The target is importin beta-like SAD2 isoform X1 from Ipomoea nil, possibly a single domain of that protein.

Target sequence: MNEVENEDLVSTLETIVDKFGEEMAPYALGLCQNLAAAFWKCINTAEADDPGALAAVGCLRAISTILESVSRLPHLFEQIEPTLFPIMRRMLTSDGQDVYEEVLEIVSYMTFYSPKISMNMWSLWPLMMEALADGAIDYFPNILVPLDNYMSRSTEHDLNYHG

Starting design, an 83-residue minibinder: MSPADRGLREYQVREFGKAKALLRRLIPELARDIEDFKDFLRDNPNASAADRAEHERLIRMYTAGIAHFKHLIGIVNIFEAQR

Predicted structure:
């Protein structure tokens, strides 16, 4: 699939997901799987385009929209995590420079809405700490949200971000 | 506490302590950057409206960031007290 077709497909999907919200729940896992596959296709054909091309960004934004739309169904996040974890792990390194903000948003949804933060998700913590320590100014506001989620969910006091 | 839960808590103690130390070091650096942005606005009265708006945005963003850093340090302090 070329970049123009990917961008049109992703834009159409974002519109549909926004419009139908929780009615998307039965399809959320399959849609995330298809979008992740499309994302890897965009990244793996990088000799023609940069890894952060609009199509790759669009795939991640569509995934975020799906995660937000099913936020009231936390068990789906456990089912979706195996599909998204390889993306988060790979793209939270220097390989993900062009999509870092979009990946951080996905991490924020996974750490906020999942029933608990899994061991796989904890393995992402050092990657984000390294980015913050290196003075990644372009990501400064985006990285604090998932870090807050990790810290707040590990502490037994009320968290403003939950409600 | 199970051995797995103890292992995770020990990891969190180490990593949150490192995060607290890092956040404490970054606060004065961000504060200095805020002062540099304010100096730009004062020293460049003929700067474009777009340049001024961008610097004002950066000041607001960095100020909110410092407040968020302090909030996170507070969360870690509470976590440490729950040992």
């Amino acid at each position: 699939m070329n970049e123009v077709e990917n961008e049109d497909l992703v834009s159409t999907l974002e519109t549909i997901v926004d419009k139908f919200g929780e009615e998307m729940a039965p399809y959320a896992l399959g849609l995330c799987q298809n979008l992740a596959a499309a994302f890897w296709k965009c990244i793996n054909t990088a000799e023609a385009d940069d890894p952060g091309a609009l199509a790759a960004v669009g795939c991640l934004r569509a995934i975020s929209t799906i995660l937000e739309s099913v936020s009231r169904l936390p068990h789906l996040f456990e089912q979706i995590e195996p599909t998204l974890f390889p993306i988060m792990r790979r793209m939270l390194t220097s390989d993900g420079q062009d999509v870092y903000e979009e990946v951080l948003e996905i991490v924020s949804y996974m750490t906020f809405y999942s029933p608990k933060i899994s061991m796989n998700m904890w393995s992402l913590w050092p990657l984000m700490m390294e980015a913050l320590a290196d003075g990644a100014i372009d990501y400064f506001p985006n990285i604090l949200v998932p870090l807050d989620n990790y810290m707040s969910r590990s502490t037994e006091h009320d968290l403003n971000y939950h409600g | 506490m199970s051995p797995a839960d103890r292992g995770l808590r020990e990891y969190q103690v180490r990593e949150f302590g490192k995060a607290k130390a890092l956040l404490r070091r970054l606060i004065p650096e961000l504060a200095r950057d805020i002062e540099d942005f304010k100096d730009f606005l004062r020293d460049n009265p003929n700067a474009s409206a777009a340049d001024r708006a961008e610097h004002e945005r950066l000041i607001r963003m960095y100020t909110a960031g410092i407040a968020h850093f302090k909030h996170l340090i507070g969360i870690v302090n509470i976590f440490e007290a729950q040992r």

The site is mostly helical, stretching from Met119 to around His157, and faces two binder helices. Below, residues numbered above 100 are the target's and the rest are the binder's. All structures and outcomes are computed, with no affinity measurements behind them. Each mutant is compared with the baseline, the best design so far.

## Mutant 1

Under Phe16 to Gln and Leu22 to Tyr, the interface is predicted to become much weaker. No reliable binding mode emerges. Phe16 normally lies against the target's Trp122, Trp125, Met151 and Ser154, and Leu22 against Met129, Leu132 and Ala133. Glutamine may be too polar, or tyrosine too bulky, for these largely hydrophobic patches.

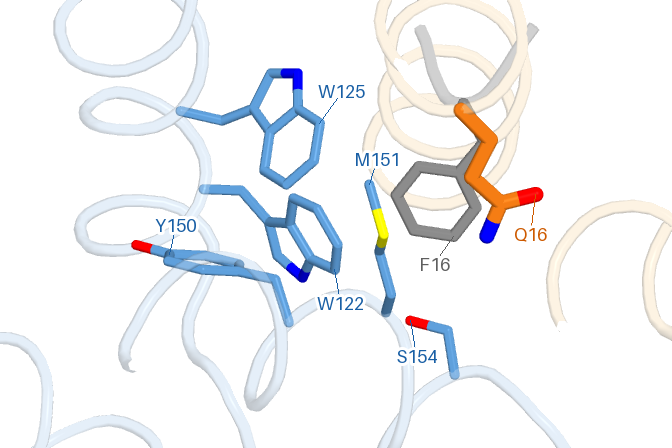
Phe16 to Gln, overlaid on the baseline pose near Trp122, Trp125 and Met151, with the old side chain gray, the new orange and target residues blue. In every panel, a dashed line is a polar contact in that particular model; only those that persist from model to model count as bonds in the text.

## Mutant 2

Leu72 to Ile appears to impair predicted binding severely. The second-helix side chain keeps the target's Met151 but trades Asp148 for Leu147, while Gln12 and Gln82 lose hydrogen bonds. Isoleucine branches closer to the backbone, which may shift how the helix sits.

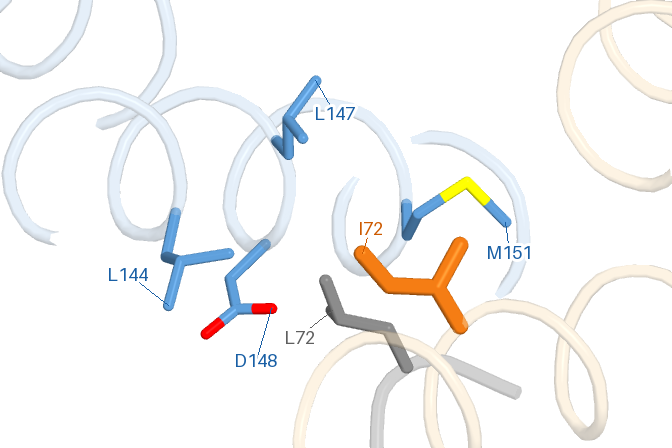
Leu72 to Ile beside Leu147, Asp148 and Met151.

## Mutant 3

Gln12 to Asn with Leu22 to Gly greatly hurts computed binding. The binder's placement becomes uncertain. Gln12 touches the target's Trp122 and hydrogen-bonds to Ser154, a span asparagine may be too short for. Glycine removes the side chain covering Met129, Leu132 and Ala133, and tends to destabilize helices.

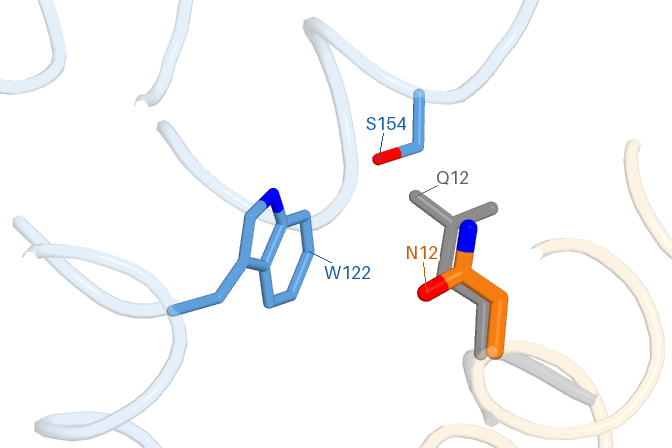
Gln12 to Asn, overlaid on the baseline pose near Trp122 and Ser154.

## Mutant 4

With Tyr11 to Phe and Ser48 to Ala, the binder's modelled hold tightens. Both swaps enter the baseline. Tyr11 meets only the target's Trp122, whereas phenylalanine also reaches Trp125 and Pro126. Shedding the hydroxyl plausibly suits this nonpolar surface, but loop position 48, though making no lasting target contact, could also contribute.

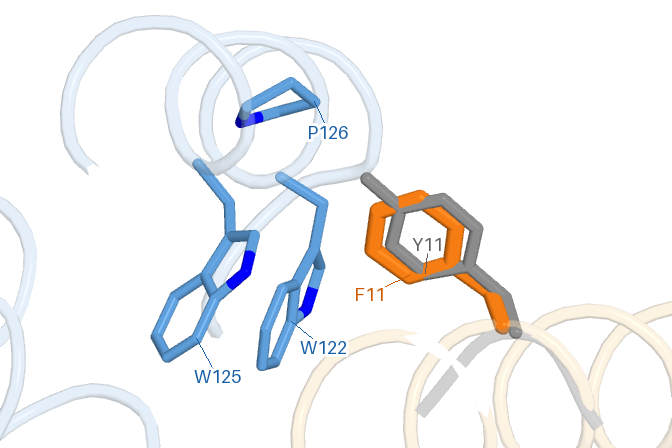
Tyr11 to Phe beside Trp122, Trp125 and Pro126.

## Mutant 5

Carrying Glu15 to Phe and Gly65 to Lys, the modelled complex appears far less stable than the baseline. It has no dependable arrangement. Phenylalanine cannot reproduce the hydrogen bond from Glu15 to the target's Trp125. Gly65 just grazes Phe140 and Leu144, where a long, charged lysine may lack room.

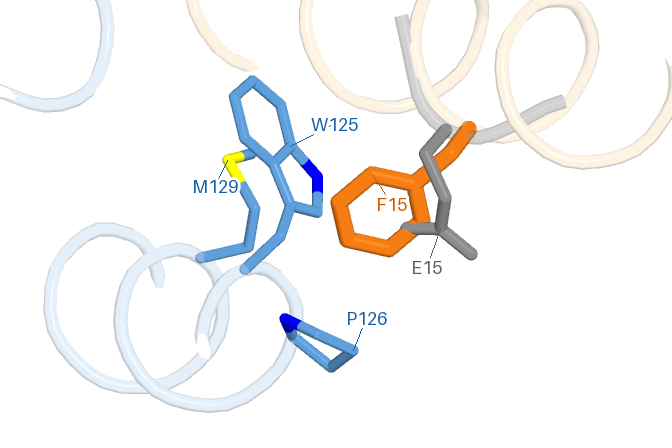
Glu15 to Phe, overlaid on the baseline pose near Trp125, Pro126 and Met129.

## Mutant 6

Under Gln12 to Gly and Leu26 to Arg, the predicted interface weakens sharply. Glycine gives up the target's Trp122 and Ser154. Arginine replaces hydrophobic contact with Leu132 by a hydrogen bond to its backbone, apparently too little compensation. Glu15 also loses its bond to Trp125.

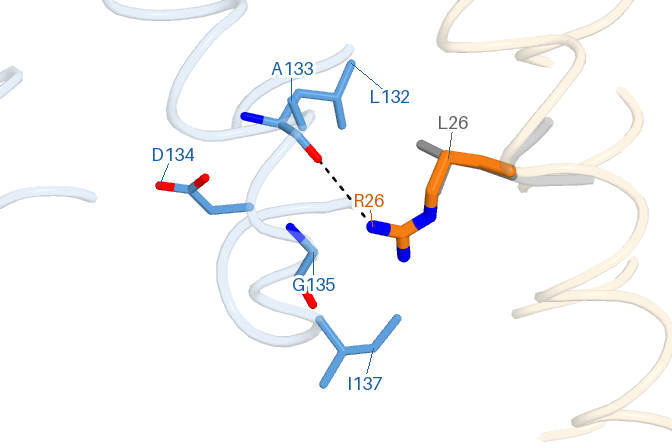
Leu26 to Arg beside Leu132, Ala133 and Ile137.

## Mutant 7

Met61 to Asn with His68 to Phe appears to impair modelled binding heavily. The shorter, polar asparagine leaves the target's Phe140 and Pro141. Phenylalanine still rests on Leu144 and Asp148 but cannot hydrogen-bond to the aspartate as histidine does. Either loss could be responsible.

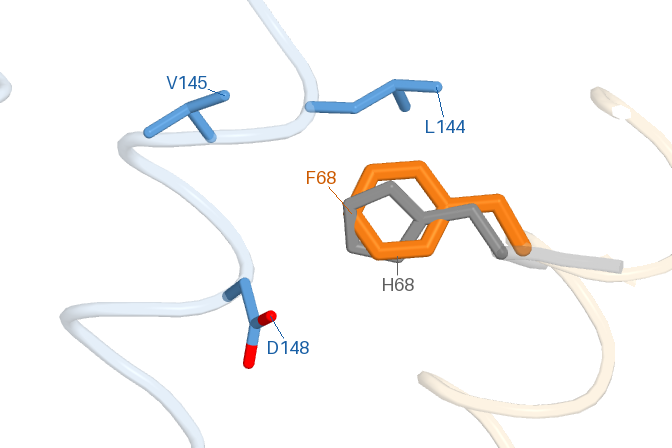
His68 to Phe beside Leu144, Val145 and Asp148.

## Mutant 8

Phe79 to Leu hurts predicted binding substantially. Leucine keeps the target's Ser154 and adds Thr155, yet Ile75 loses Ser152, Ile78 loses Thr155 and Glu15 loses its bond to Trp125. The aromatic ring may help seat both helices.

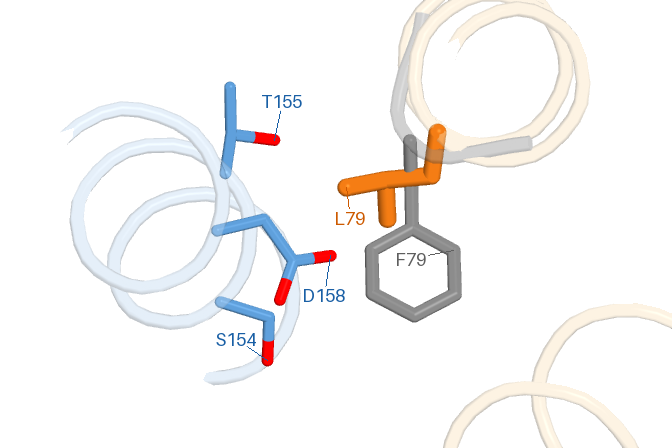
Phe79 to Leu beside Ser154, Thr155 and Asp158.

## Mutant 9

With Ala19 to Val and Leu23 to Met, the computed hold loosens. Valine adds the target's Met151 to alanine's partners, Trp125 and Met129, while position 23 still only brushes Leu132. Leu26 and Val76 lose their contacts, so the extra bulk may nudge the binder outward despite gains elsewhere.

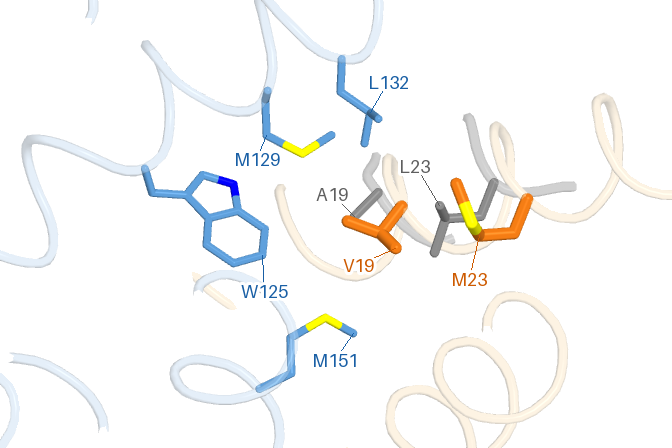
Ala19 to Val and Leu23 to Met beside Trp125, Met129, Leu132 and Met151.

## Mutant 10

Carrying Leu72 to Arg and Ile75 to Val, the predicted complex appears much less stable than the baseline. Arginine forms a salt bridge with the target's Asp148, and valine keeps Met151 but loses Ser152. The hydrogen bonds of Gln12 and Glu15 disappear. Like isoleucine, arginine at 72 reaches Leu147, suggesting that both disturb leucine's fit.

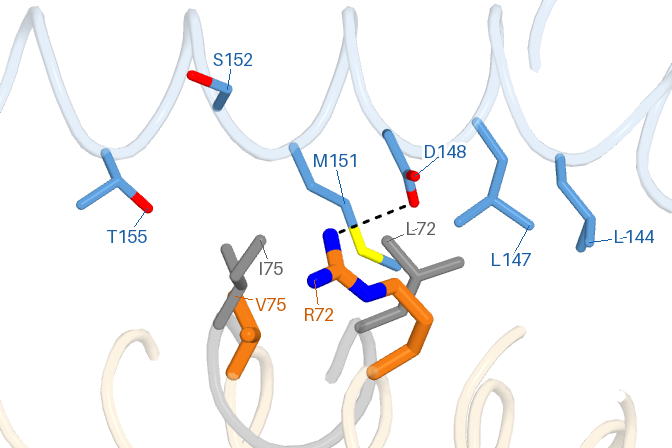
Leu72 to Arg and Ile75 to Val beside Leu147, Asp148, Met151 and Ser152.

## Mutant 11

Under Leu23 to Ser, the interface is expected to become stronger. This mutant is the new baseline. Leucine only skims the target's Leu132, and serine makes no persistent contact. Phe69 now reaches Leu132, while Val76 loses Met151. A smaller side chain may let its neighbours settle, though the contacts do not clearly explain the gain.

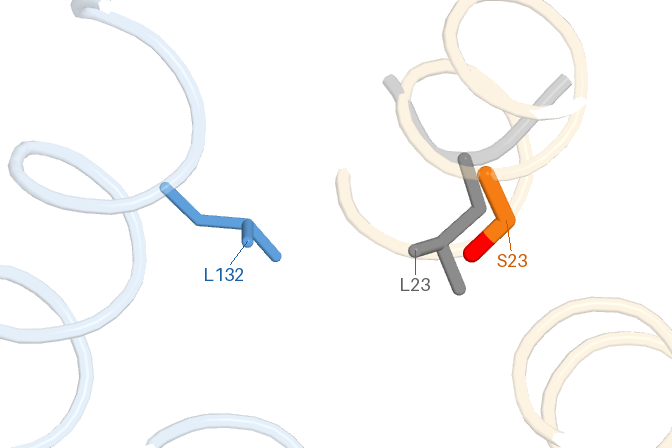
Leu23 to Ser near Leu132.

## Mutant 12

Glu15 to Asp with Leu72 to Ile appears to impair computed binding drastically. No trustworthy pose results. Aspartate keeps the charge but may fall short of the target's Trp125. Isoleucine at 72, by Asp148 and Met151, is already unfavorable alone, so aspartate's share is unknown.

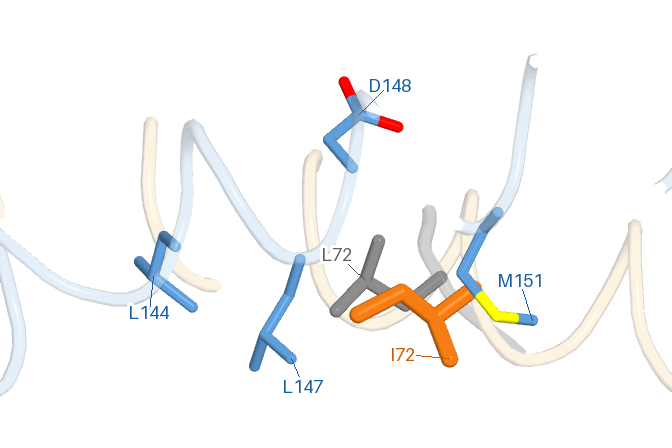
Leu72 to Ile near Leu144, Asp148 and Met151.

## Mutant 13

Glu56 to Arg with Phe69 to Met helps predicted binding. Both swaps are carried forward. Methionine keeps the target's Leu144 and exchanges Leu132 for Phe140, and Gln82 regains contact with Glu156. A flexible hydrophobic chain may fit better than a rigid ring. Position 56 stays off the interface, but its charge reversal could also matter.

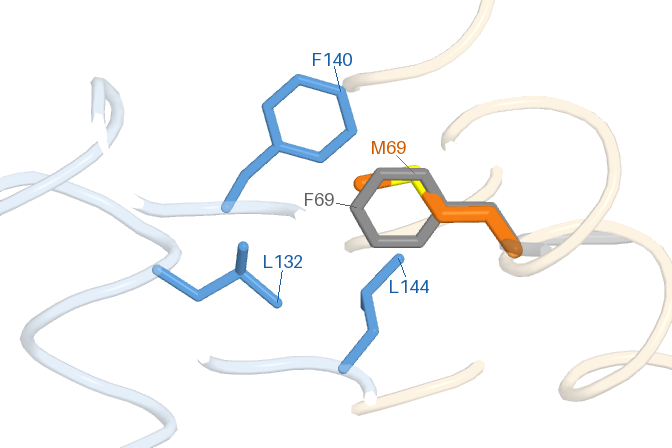
Phe69 to Met beside Leu132, Phe140 and Leu144.

## Mutant 14

With His68 to Lys and Gln82 to Lys, the modelled hold loosens greatly. The lysines form salt bridges with the target's Asp148 and Asp158, respectively, replacing hydrogen bonds to Asp148 and the Glu156 backbone. Tyr62 loses Phe140, Leu72 loses Leu144 and Phe79 loses Ser154. The charge pairs seemingly cannot offset this poorer packing.

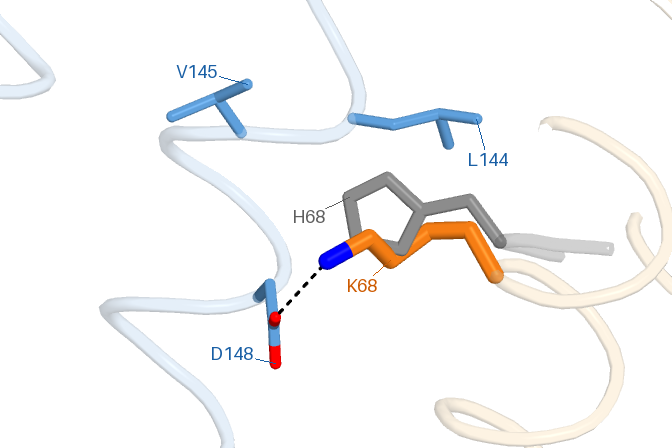
His68 to Lys beside Leu144, Val145 and Asp148.

## Mutant 15

Carrying Phe11 to Val and Leu22 to Met, the computed complex appears far less stable than the baseline. Its geometry is again uncertain. Valine removes the ring lying against the target's Trp122, and methionine may fit Met129, Leu132 and Ala133 less snugly than leucine.

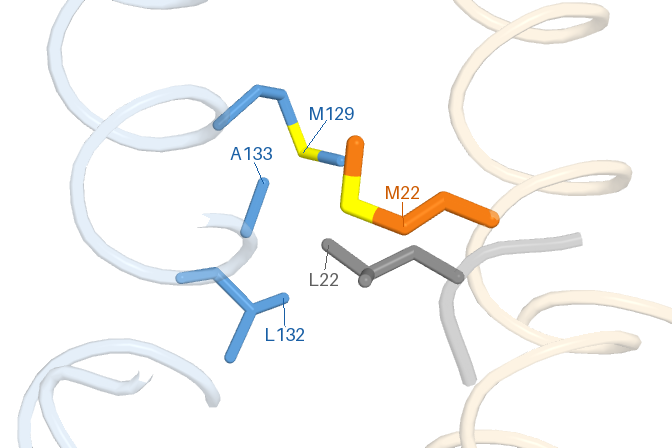
Leu22 to Met near Met129, Leu132 and Ala133.

## The resulting design

Mutant 13 is the best overall, with a confidently modelled interface and predicted binding far better than the start. It carries Tyr11 to Phe, Leu23 to Ser, Ser48 to Ala, Glu56 to Arg and Phe69 to Met.

Final sequence: MSPADRGLREFQVREFGKAKALSRRLIPELARDIEDFKDFLRDNPNAAAADRAEHRRLIRMYTAGIAHMKHLIGIVNIFEAQR

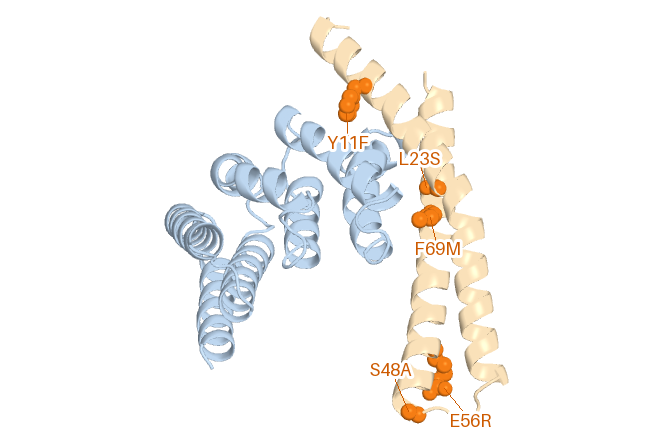
The final complex, with the target pale blue, the binder pale orange and changed side chains as orange spheres.

On the binder's first helix, the predictions favor aromatic Phe11 and Phe16 against the target's tryptophans, with Gln12 and Glu15 long enough to hydrogen-bond to Ser154 and Trp125. They favor small residues at 19 and 23, and leucines at 22 and 26 over Leu132. On the second helix, they favor methionines at 61 and 69 around Pro141, Phe140 and Leu144, His68 bonded to Asp148, Leu72 and Ile75 on Met151, and Phe79 on Ser154.

Only the preferences at 23, 72 and 79 rest on single swaps; the others are inferred from pairs. The predictions discourage isoleucine at 72, leucine at 79, shortening the polar anchors, and trading close packing for salt bridges.